Client: A phenylalanine sits in a loop amid the site on my target, an NleG family type III secretion effector from Citrobacter braakii. I have an antibody Fv for it.

Target: MICGIYSSAVAASPLERIQNRIDAYSFSVEKAGFPATEEHLTCPITFEVPKIGIFARTSLQSDICCLYDAAALKYLVGQRLAHPLSQEKITISHILHPEQCHFNYEKGHFMISIK

Starting Fv: VH: EVQLVQSGAEVKKPGASVKVSCKASGYTLSKLDMYWVRQAPGQGLEWIGEIYLVLGATNFNEKFKSRATLTVDTSTSTAYLELSSLRSEDTAVYYCARMRLDFYWGQGTLVTVSS VL: DIQMTQSPSSLSASVGDRVTITCKASQNIAFILAWFQQKPGKAPKGLIRSFSKLESGVPSRFSGSGSGTDFTLTISSLQPEDFATYYCQQFYSRVSTFGQGTKVEIK

Backbone model:
Amino acid sequence: MICGIYSSAVAASPLERIQNRIDAYSFSVEKAGFPATEEHLTCPITFEVPKIGIFARTSLQSDICCLYDAAALKYLVGQRLAHPLSQEKITISHILHPEQCHFNYEKGHFMISIK
Amino acid sequence: EVQLVQSGAEVKKPGASVKVSCKASGYTLSKLDMYWVRQAPGQGLEWIGEIYLVLGATNFNEKFKSRATLTVDTSTSTAYLELSSLRSEDTAVYYCARMRLDFYWGQGTLVTVSS
Amino acid sequence: DIQMTQSPSSLSASVGDRVTITCKASQNIAFILAWFQQKPGKAPKGLIRSFSKLESGVPSRFSGSGSGTDFTLTISSLQPEDFATYYCQQFYSRVSTFGQGTKVEIK
């Protein structure tokens, strides 16, 4: 009787789960067509508009989200480096699905959408 | 065309304060970072601090933290550095700079501190 | 604070020479490093961001390499207009820092 104990869902380490979520939620920024100016599409880490982007919180203490270069964020996670702007440890809670974010025209930045 | 235009040269006595302005043209400064850097005669570049309004952060080189204030007036697209309790070693060219999308540097403001 | 140490402090070279300038960080800064060129009496000019990406309008003879703690700026064939002082800067920490600079003189 082994099947019930050996769930295939248990394999990934905490770091691998973060990396996998970044891969799963990343997207082509050009194809996404967000209604925001180039300035707001610029990655806070690389200072460039990413080709492959990922939404993430810079800090878990804020509803503000930003568009990040997916490869840049993965590199920091893989190296166990802190987020350069907040100095927070990057966790799975920082990584957002594109549908969780919207551009707030009144505040002029991306925010986490309330369901 | 994007430009950063700084206020003119200043001569100050020790103990006084100076306020250097940096006006952005060709875009709106409301959501962008601004870096401040200085260079004493014959010396290298020294980072003073940054103001990054999107994340609500102001960060300083510890050397300047107690004497420097960074502000932005979004209605005029103008950033300010105020440095108090001036000393002769504060004689330098002061630069504003922006890093997003492309590097932009102001033309520099010479501040001379002498009795 | 993260210290950035450039080598050499100065060098003399001839037009056409290959020039290398190194920048070493006191701790891992990932790839979050830029290179700047400054000519006497002028504001600095950005050359490279993210350790290796050339800025718009920068000649292809300039290149950047490295990661982590060790970074290199290379000028493959030095030109007369490349006479300048070069700085690296890290943006990884909240407190950014410059290297001390490398003065490149034409023989």

Consultant: That is F47. Numbering runs sequentially along each chain, without an antibody scheme; binder residues are marked heavy or light, and the rest are the target's. Every structure and outcome here is computed, and none is measured. Each trial is compared with the incumbent, the best design so far.

Client: How would you classify the effect of heavy Y52→F with heavy L53→P on binding?

Consultant: Predicted binding is greatly decreased. In CDR-H2, heavy Y52 grazes P44 and L85, while heavy L53 has no stable contact. The variant cannot be placed reliably. Proline may distort the loop, but the substitutions aren't separated.

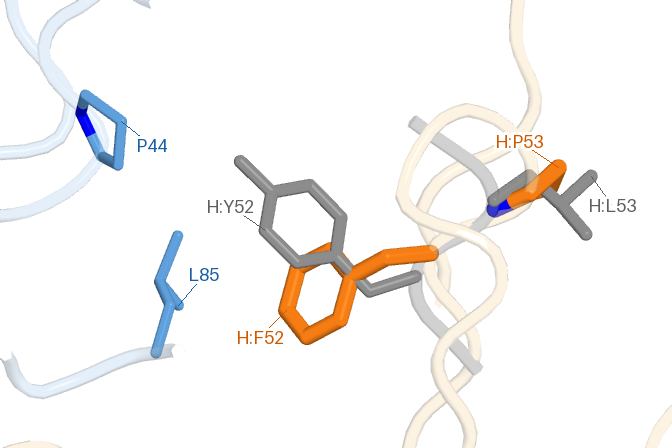
Heavy Y52→F and L53→P near P44 and L85, with old side chains gray, new ones orange and target residues blue. Each close-up shows one of several predicted models, with close polar atoms joined by dashes; the description keeps to bonds found in a majority of the models.

Client: With heavy Y27→K, light A30→M and light F31→M, would binding get stronger?

Consultant: No, it is predicted to weaken sharply, leaving the pose uncertain. Heavy Y27 only brushes E39. In CDR-L1, light A30 meets Y75, and light F31 lies against I45, T46, A72 and Y75. Flexible methionine may replace that flat ring poorly.

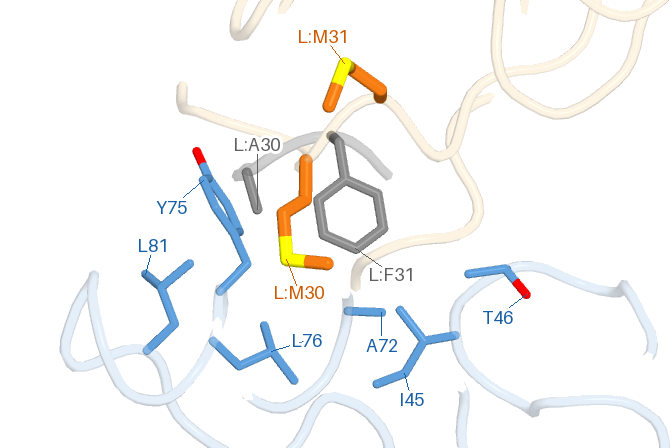
Light A30→M and F31→M with I45, T46, A72 and Y75.

Client: What would you expect from heavy T28→E, L32→I and L55→G?

Consultant: Expect much weaker binding, with no dependable pose. Of these, only heavy L55 makes steady contact, against T58 and L85. Glycine removes that hydrophobic side chain, a plausible cause.

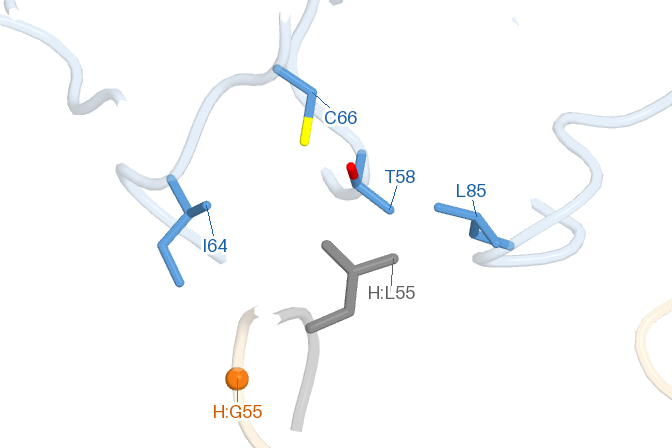
Heavy L55→G with T58, I64, C66 and L85.

Client: Your call on heavy Y52→R, light N28→V and light Y92→R: keep, cut or indifferent?

Consultant: Cut; modelled binding worsens greatly, and placement is doubtful. Light N28 touches L81, while light Y92 in CDR-L3 covers L81 and P84 and hydrogen-bonds to the A82 backbone. Arginines here and at heavy 52 may suit such nonpolar surroundings badly.

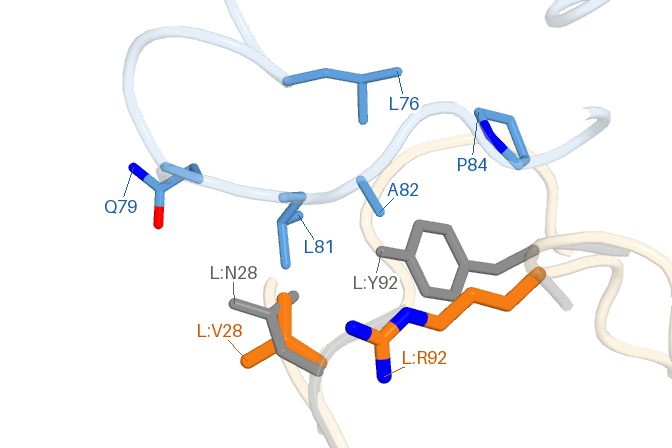
Light Y92→R and N28→V, overlaid on the earlier pose, with L81, A82 and P84.

Client: Classify light A30→Y on its own.

Consultant: A large predicted decrease. The alanine fits against Y75 on a target helix; with tyrosine, no convincing complex emerges. I infer there is little room here.

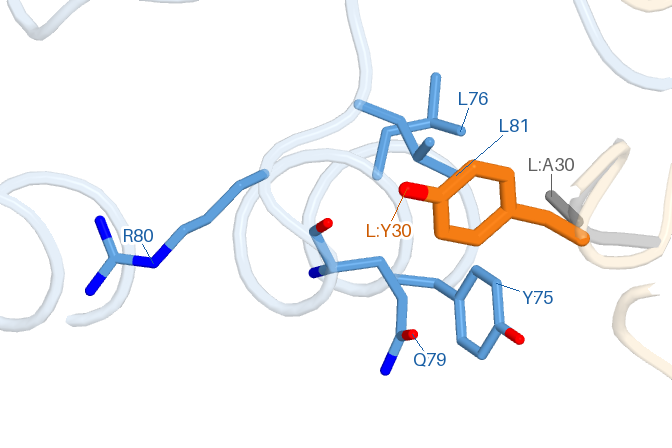
Light A30→Y, overlaid on the earlier pose, with Y75, Q79 and L81.

Client: Would light I32→F with light K53→R strengthen binding?

Consultant: No, the prediction is far weaker, without a settled pose. Light I32 rests on I45, and light K53 in CDR-L2 forms a salt bridge with E48. Arginine preserves the charge, so crowding by the ring is my tentative suspect.

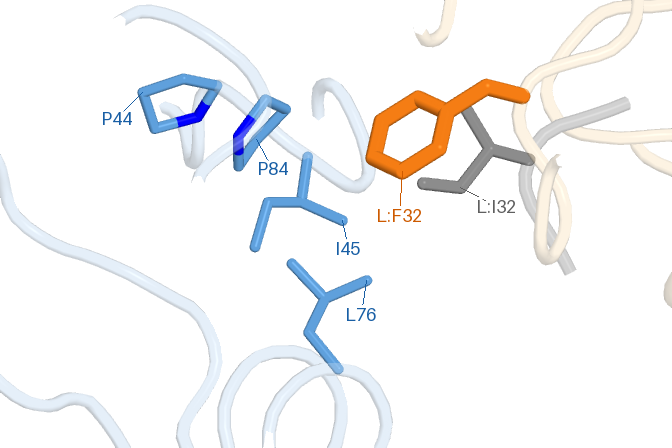
Light I32→F with P44, I45, L76 and P84.

Client: What should I expect from heavy K31→R?

Consultant: Expect roughly unchanged binding. This CDR-H1 residue trades a hydrogen bond to the K107 backbone for packing against H40, while light Y92 loses P84. The exchange seems to even out, and the starting design remains the incumbent.

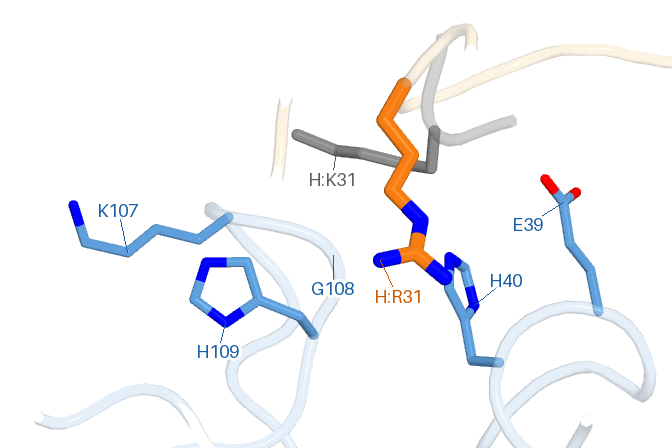
Heavy K31→R with E39, H40 and K107.

Client: Give me a call on light F31→L with light S50→G.

Consultant: Cut; predicted binding falls steeply, and the pose is unresolved. Light S50 only skims T46 and E48. Leucine may cover the patch from I45 to Y75 less well than light F31, though glycine could also loosen CDR-L2.

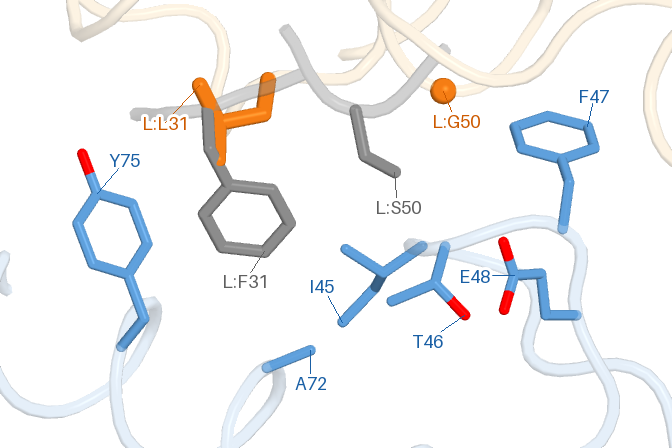
Light F31→L and S50→G with I45, T46, E48 and Y75.

Client: How do you classify heavy L101→W with light A30→Y?

Consultant: Greatly decreased in the model, with no trustworthy placement. Heavy L101 in CDR-H3 sits against E38 and T42 and makes a backbone-to-backbone hydrogen bond with F47. Light A30→Y alone already gives a large predicted loss, so this says little about tryptophan.

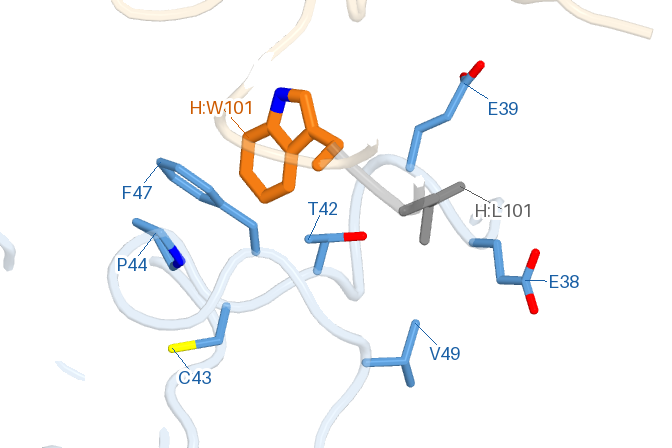
Heavy L101→W, overlaid on the earlier pose, with E38, T42 and F47.

Client: If the binder carried heavy M99→R, would it bind more strongly?

Consultant: No, predicted binding stays about the same. Either side chain lies against F47. Heavy Y27 and R100 gain packing with E39, and light Y92 bonds to Q87, but it loses P84 and heavy L101 loses its bond with F47. The incumbent stands.

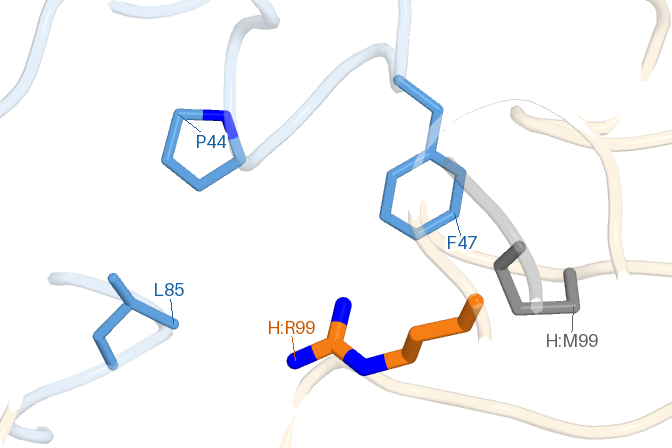
Heavy M99→R with P44, F47 and L85.

Client: What would you expect of heavy T28→S, heavy R100→G and light R94→K?

Consultant: Expect far weaker binding and an uncertain pose. Heavy T28 has no steady partner. Heavy R100 hydrogen-bonds to the E39 backbone, and light R94 to those of L85 and S86. Glycine strips a side chain and may slacken CDR-H3, but blame can't be assigned.

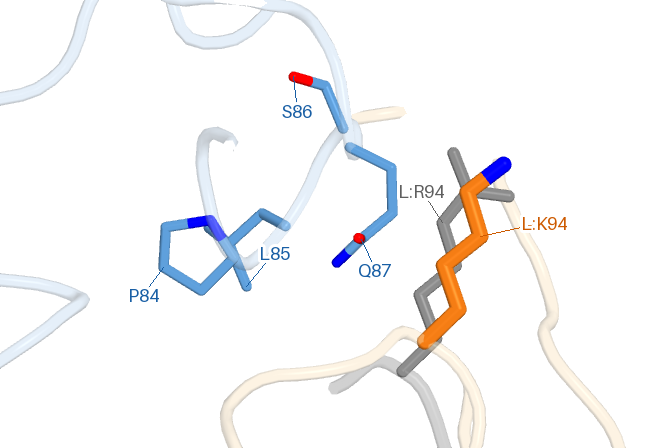
Light R94→K with L85, S86 and Q87.

Client: Keep or cut heavy K31→R, heavy L101→M and light F31→N?

Consultant: Cut; computed binding worsens, and the new contacts can't be trusted. Heavy K31→R alone is neutral, which points toward reshaping heavy L101 beside T42 or putting a small polar residue against I45 and Y75.

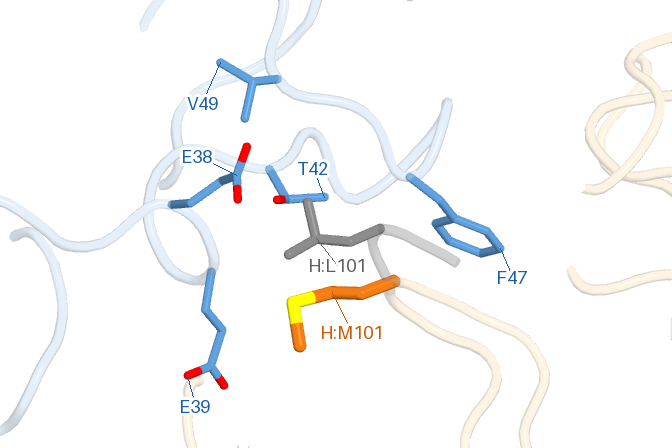
Heavy L101→M with E38, T42 and F47.

Client: Classify heavy K31→R with light F51→A.

Consultant: Predicted binding is increased, making this the incumbent. Heavy R31 leaves K107, hydrogen-bonds to the E39 backbone and leans on H40. Light 51 has no stable contact before or after. Since the arginine alone is neutral, the alanine seems to matter, though its contacts don't show how.

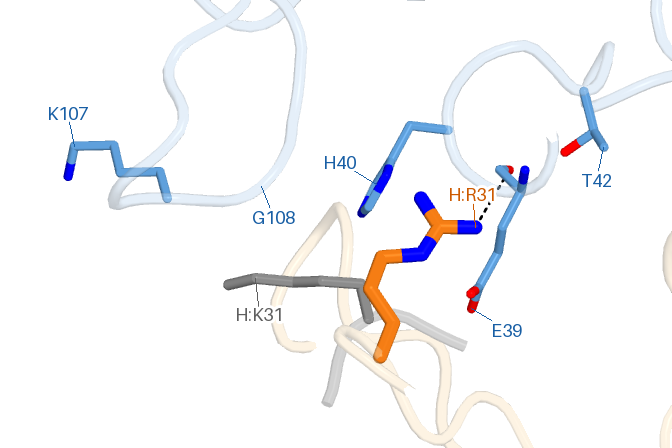
Heavy K31→R with E39, H40 and K107.

Client: Would heavy Y52→S with heavy L101→Y make binding stronger?

Consultant: No, it is predicted to weaken. Heavy Y52 now packs against L85, which serine gives up. Heavy Y101 only grazes E38, T42 and F47, losing the backbone bond. Light R49 gains contact with F47, apparently too little compensation.

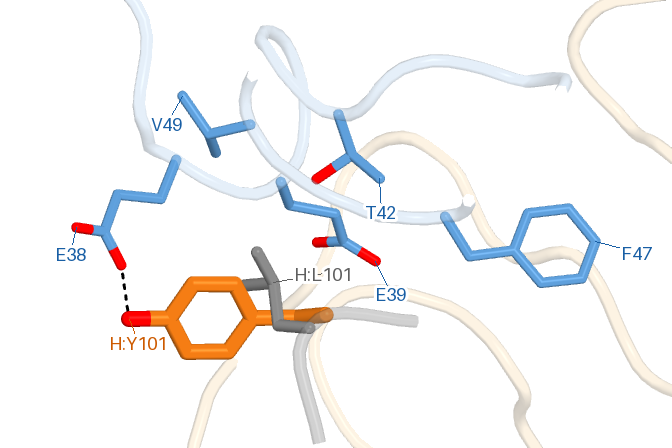
Heavy L101→Y with E38, T42 and F47.

Client: What would you expect from heavy M99→R on this incumbent?

Consultant: Expect stronger binding, so it is carried forward. Arginine again lies along F47, but heavy L101 now keeps its backbone bond. Heavy Y52 reaches F47 as light F91 leaves it, and heavy R100 gains packing with E39 and a hydrogen bond to T42. The benefit apparently depends on the surrounding residues.

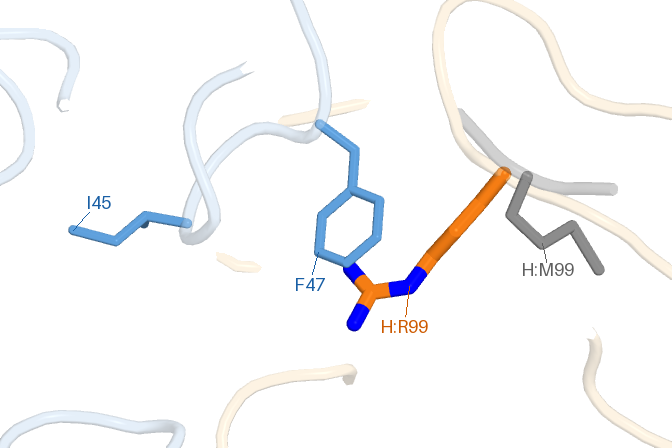
Heavy M99→R with I45 and F47.

Client: Your call on heavy Y27→F, heavy R100→Y and light A30→G?

Consultant: Keep; predicted binding improves, and this becomes the incumbent. Heavy Y100 packs against T42 and F47, giving up arginine's E39 contact and T42 hydrogen bond. Heavy S30 and R31 gain bonds to E39, and heavy R31 to T42. Heavy F27 drifts from E39, light G30 only brushes Y75 and L81, heavy Y52 leaves F47, and light N28 loses a bond to Q79. An aromatic ring plausibly suits F47, but no substitution earns individual credit.

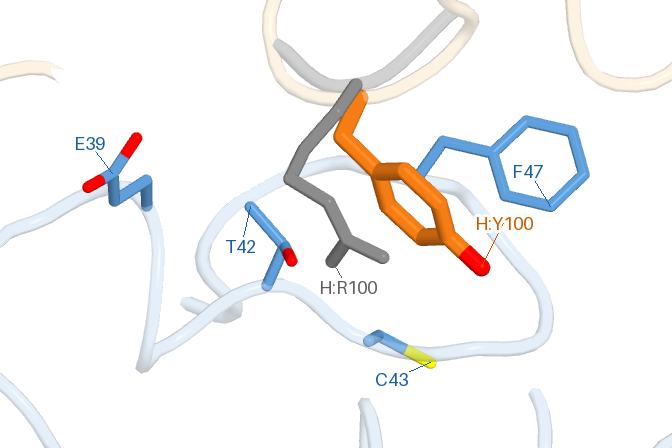
Heavy R100→Y with E39, T42 and F47.

Client: How would you classify heavy L101→R?

Consultant: A large decrease in predicted binding. Arginine forms a salt bridge with E38 and retains the F47 backbone bond, but loses leucine's packing against E38, E39 and T42. Despite new contacts from heavy V54 and Y100, heavy S30 and R31 shed hydrogen bonds and heavy L55 leaves L85. Snug fit seems to matter more here than charge pairing.

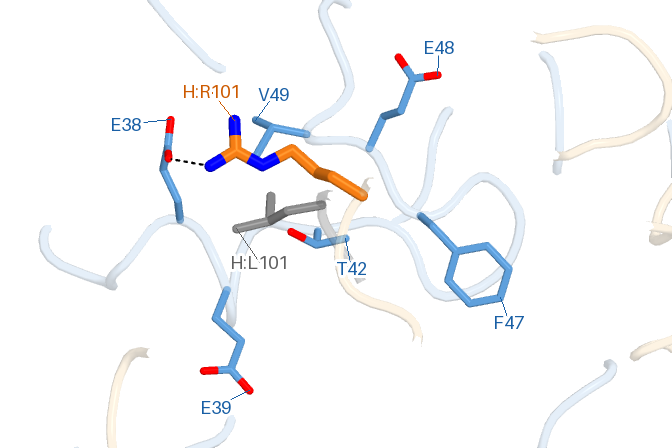
Heavy L101→R with E38, E39, T42 and F47.

Client: Would light R94→K strengthen binding?

Consultant: No, modelled binding stays about the same, so the incumbent is retained. Lysine drops the hydrogen bond to the L85 backbone but lies against S86 and Q87. Either long, basic side chain seems acceptable.

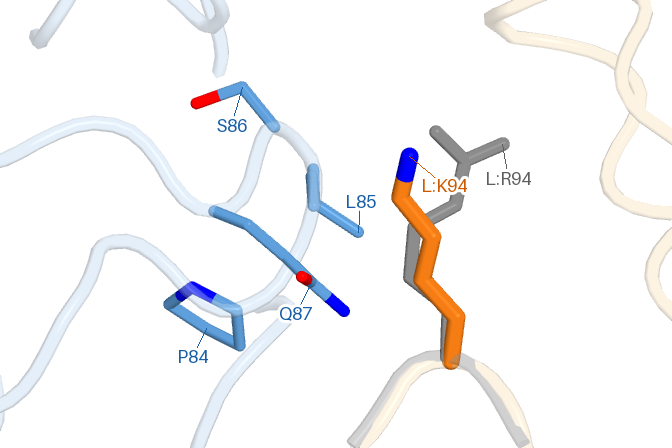
Light R94→K with L85, S86 and Q87.

Client: Which design is best overall?

Consultant: The one carrying heavy Y27→F, K31→R, M99→R and R100→Y, with light A30→G and F51→A. It has a confident modelled interface and far better predicted binding than the start.

Final Fv: VH: EVQLVQSGAEVKKPGASVKVSCKASGFTLSRLDMYWVRQAPGQGLEWIGEIYLVLGATNFNEKFKSRATLTVDTSTSTAYLELSSLRSEDTAVYYCARRYLDFYWGQGTLVTVSS VL: DIQMTQSPSSLSASVGDRVTITCKASQNIGFILAWFQQKPGKAPKGLIRSASKLESGVPSRFSGSGSGTDFTLTISSLQPEDFATYYCQQFYSRVSTFGQGTKVEIK

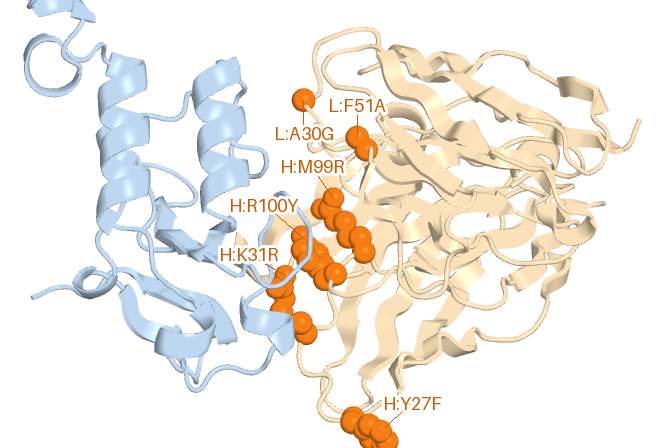
The final complex, with the target pale blue, the binder pale orange and substituted side chains as orange spheres.

Client: So what does this target want from a binder?

Consultant: The predictions favor surrounding F47 with long or aromatic side chains, heavy R99, heavy Y100 and light F91, while heavy L101 supplies compact packing and a backbone bond. Around E39 and H40 they favor polar partners: heavy S30 and R31 for hydrogen bonds, and heavy R98 for a salt bridge to E39. Light K53 pairs with E48, and light R49 bonds to the adjacent backbone.

The nonpolar patches are matched by light F31 and I32 at I45, light Y92 at L81, and heavy Y52 and L55 at L85, though substitutions there are tested only in combination. Light 30 is best kept small beside Y75, and light 94 takes arginine or lysine. The clearest things to avoid are a bulky ring at light 30 and trading the fit of heavy L101 for a salt bridge.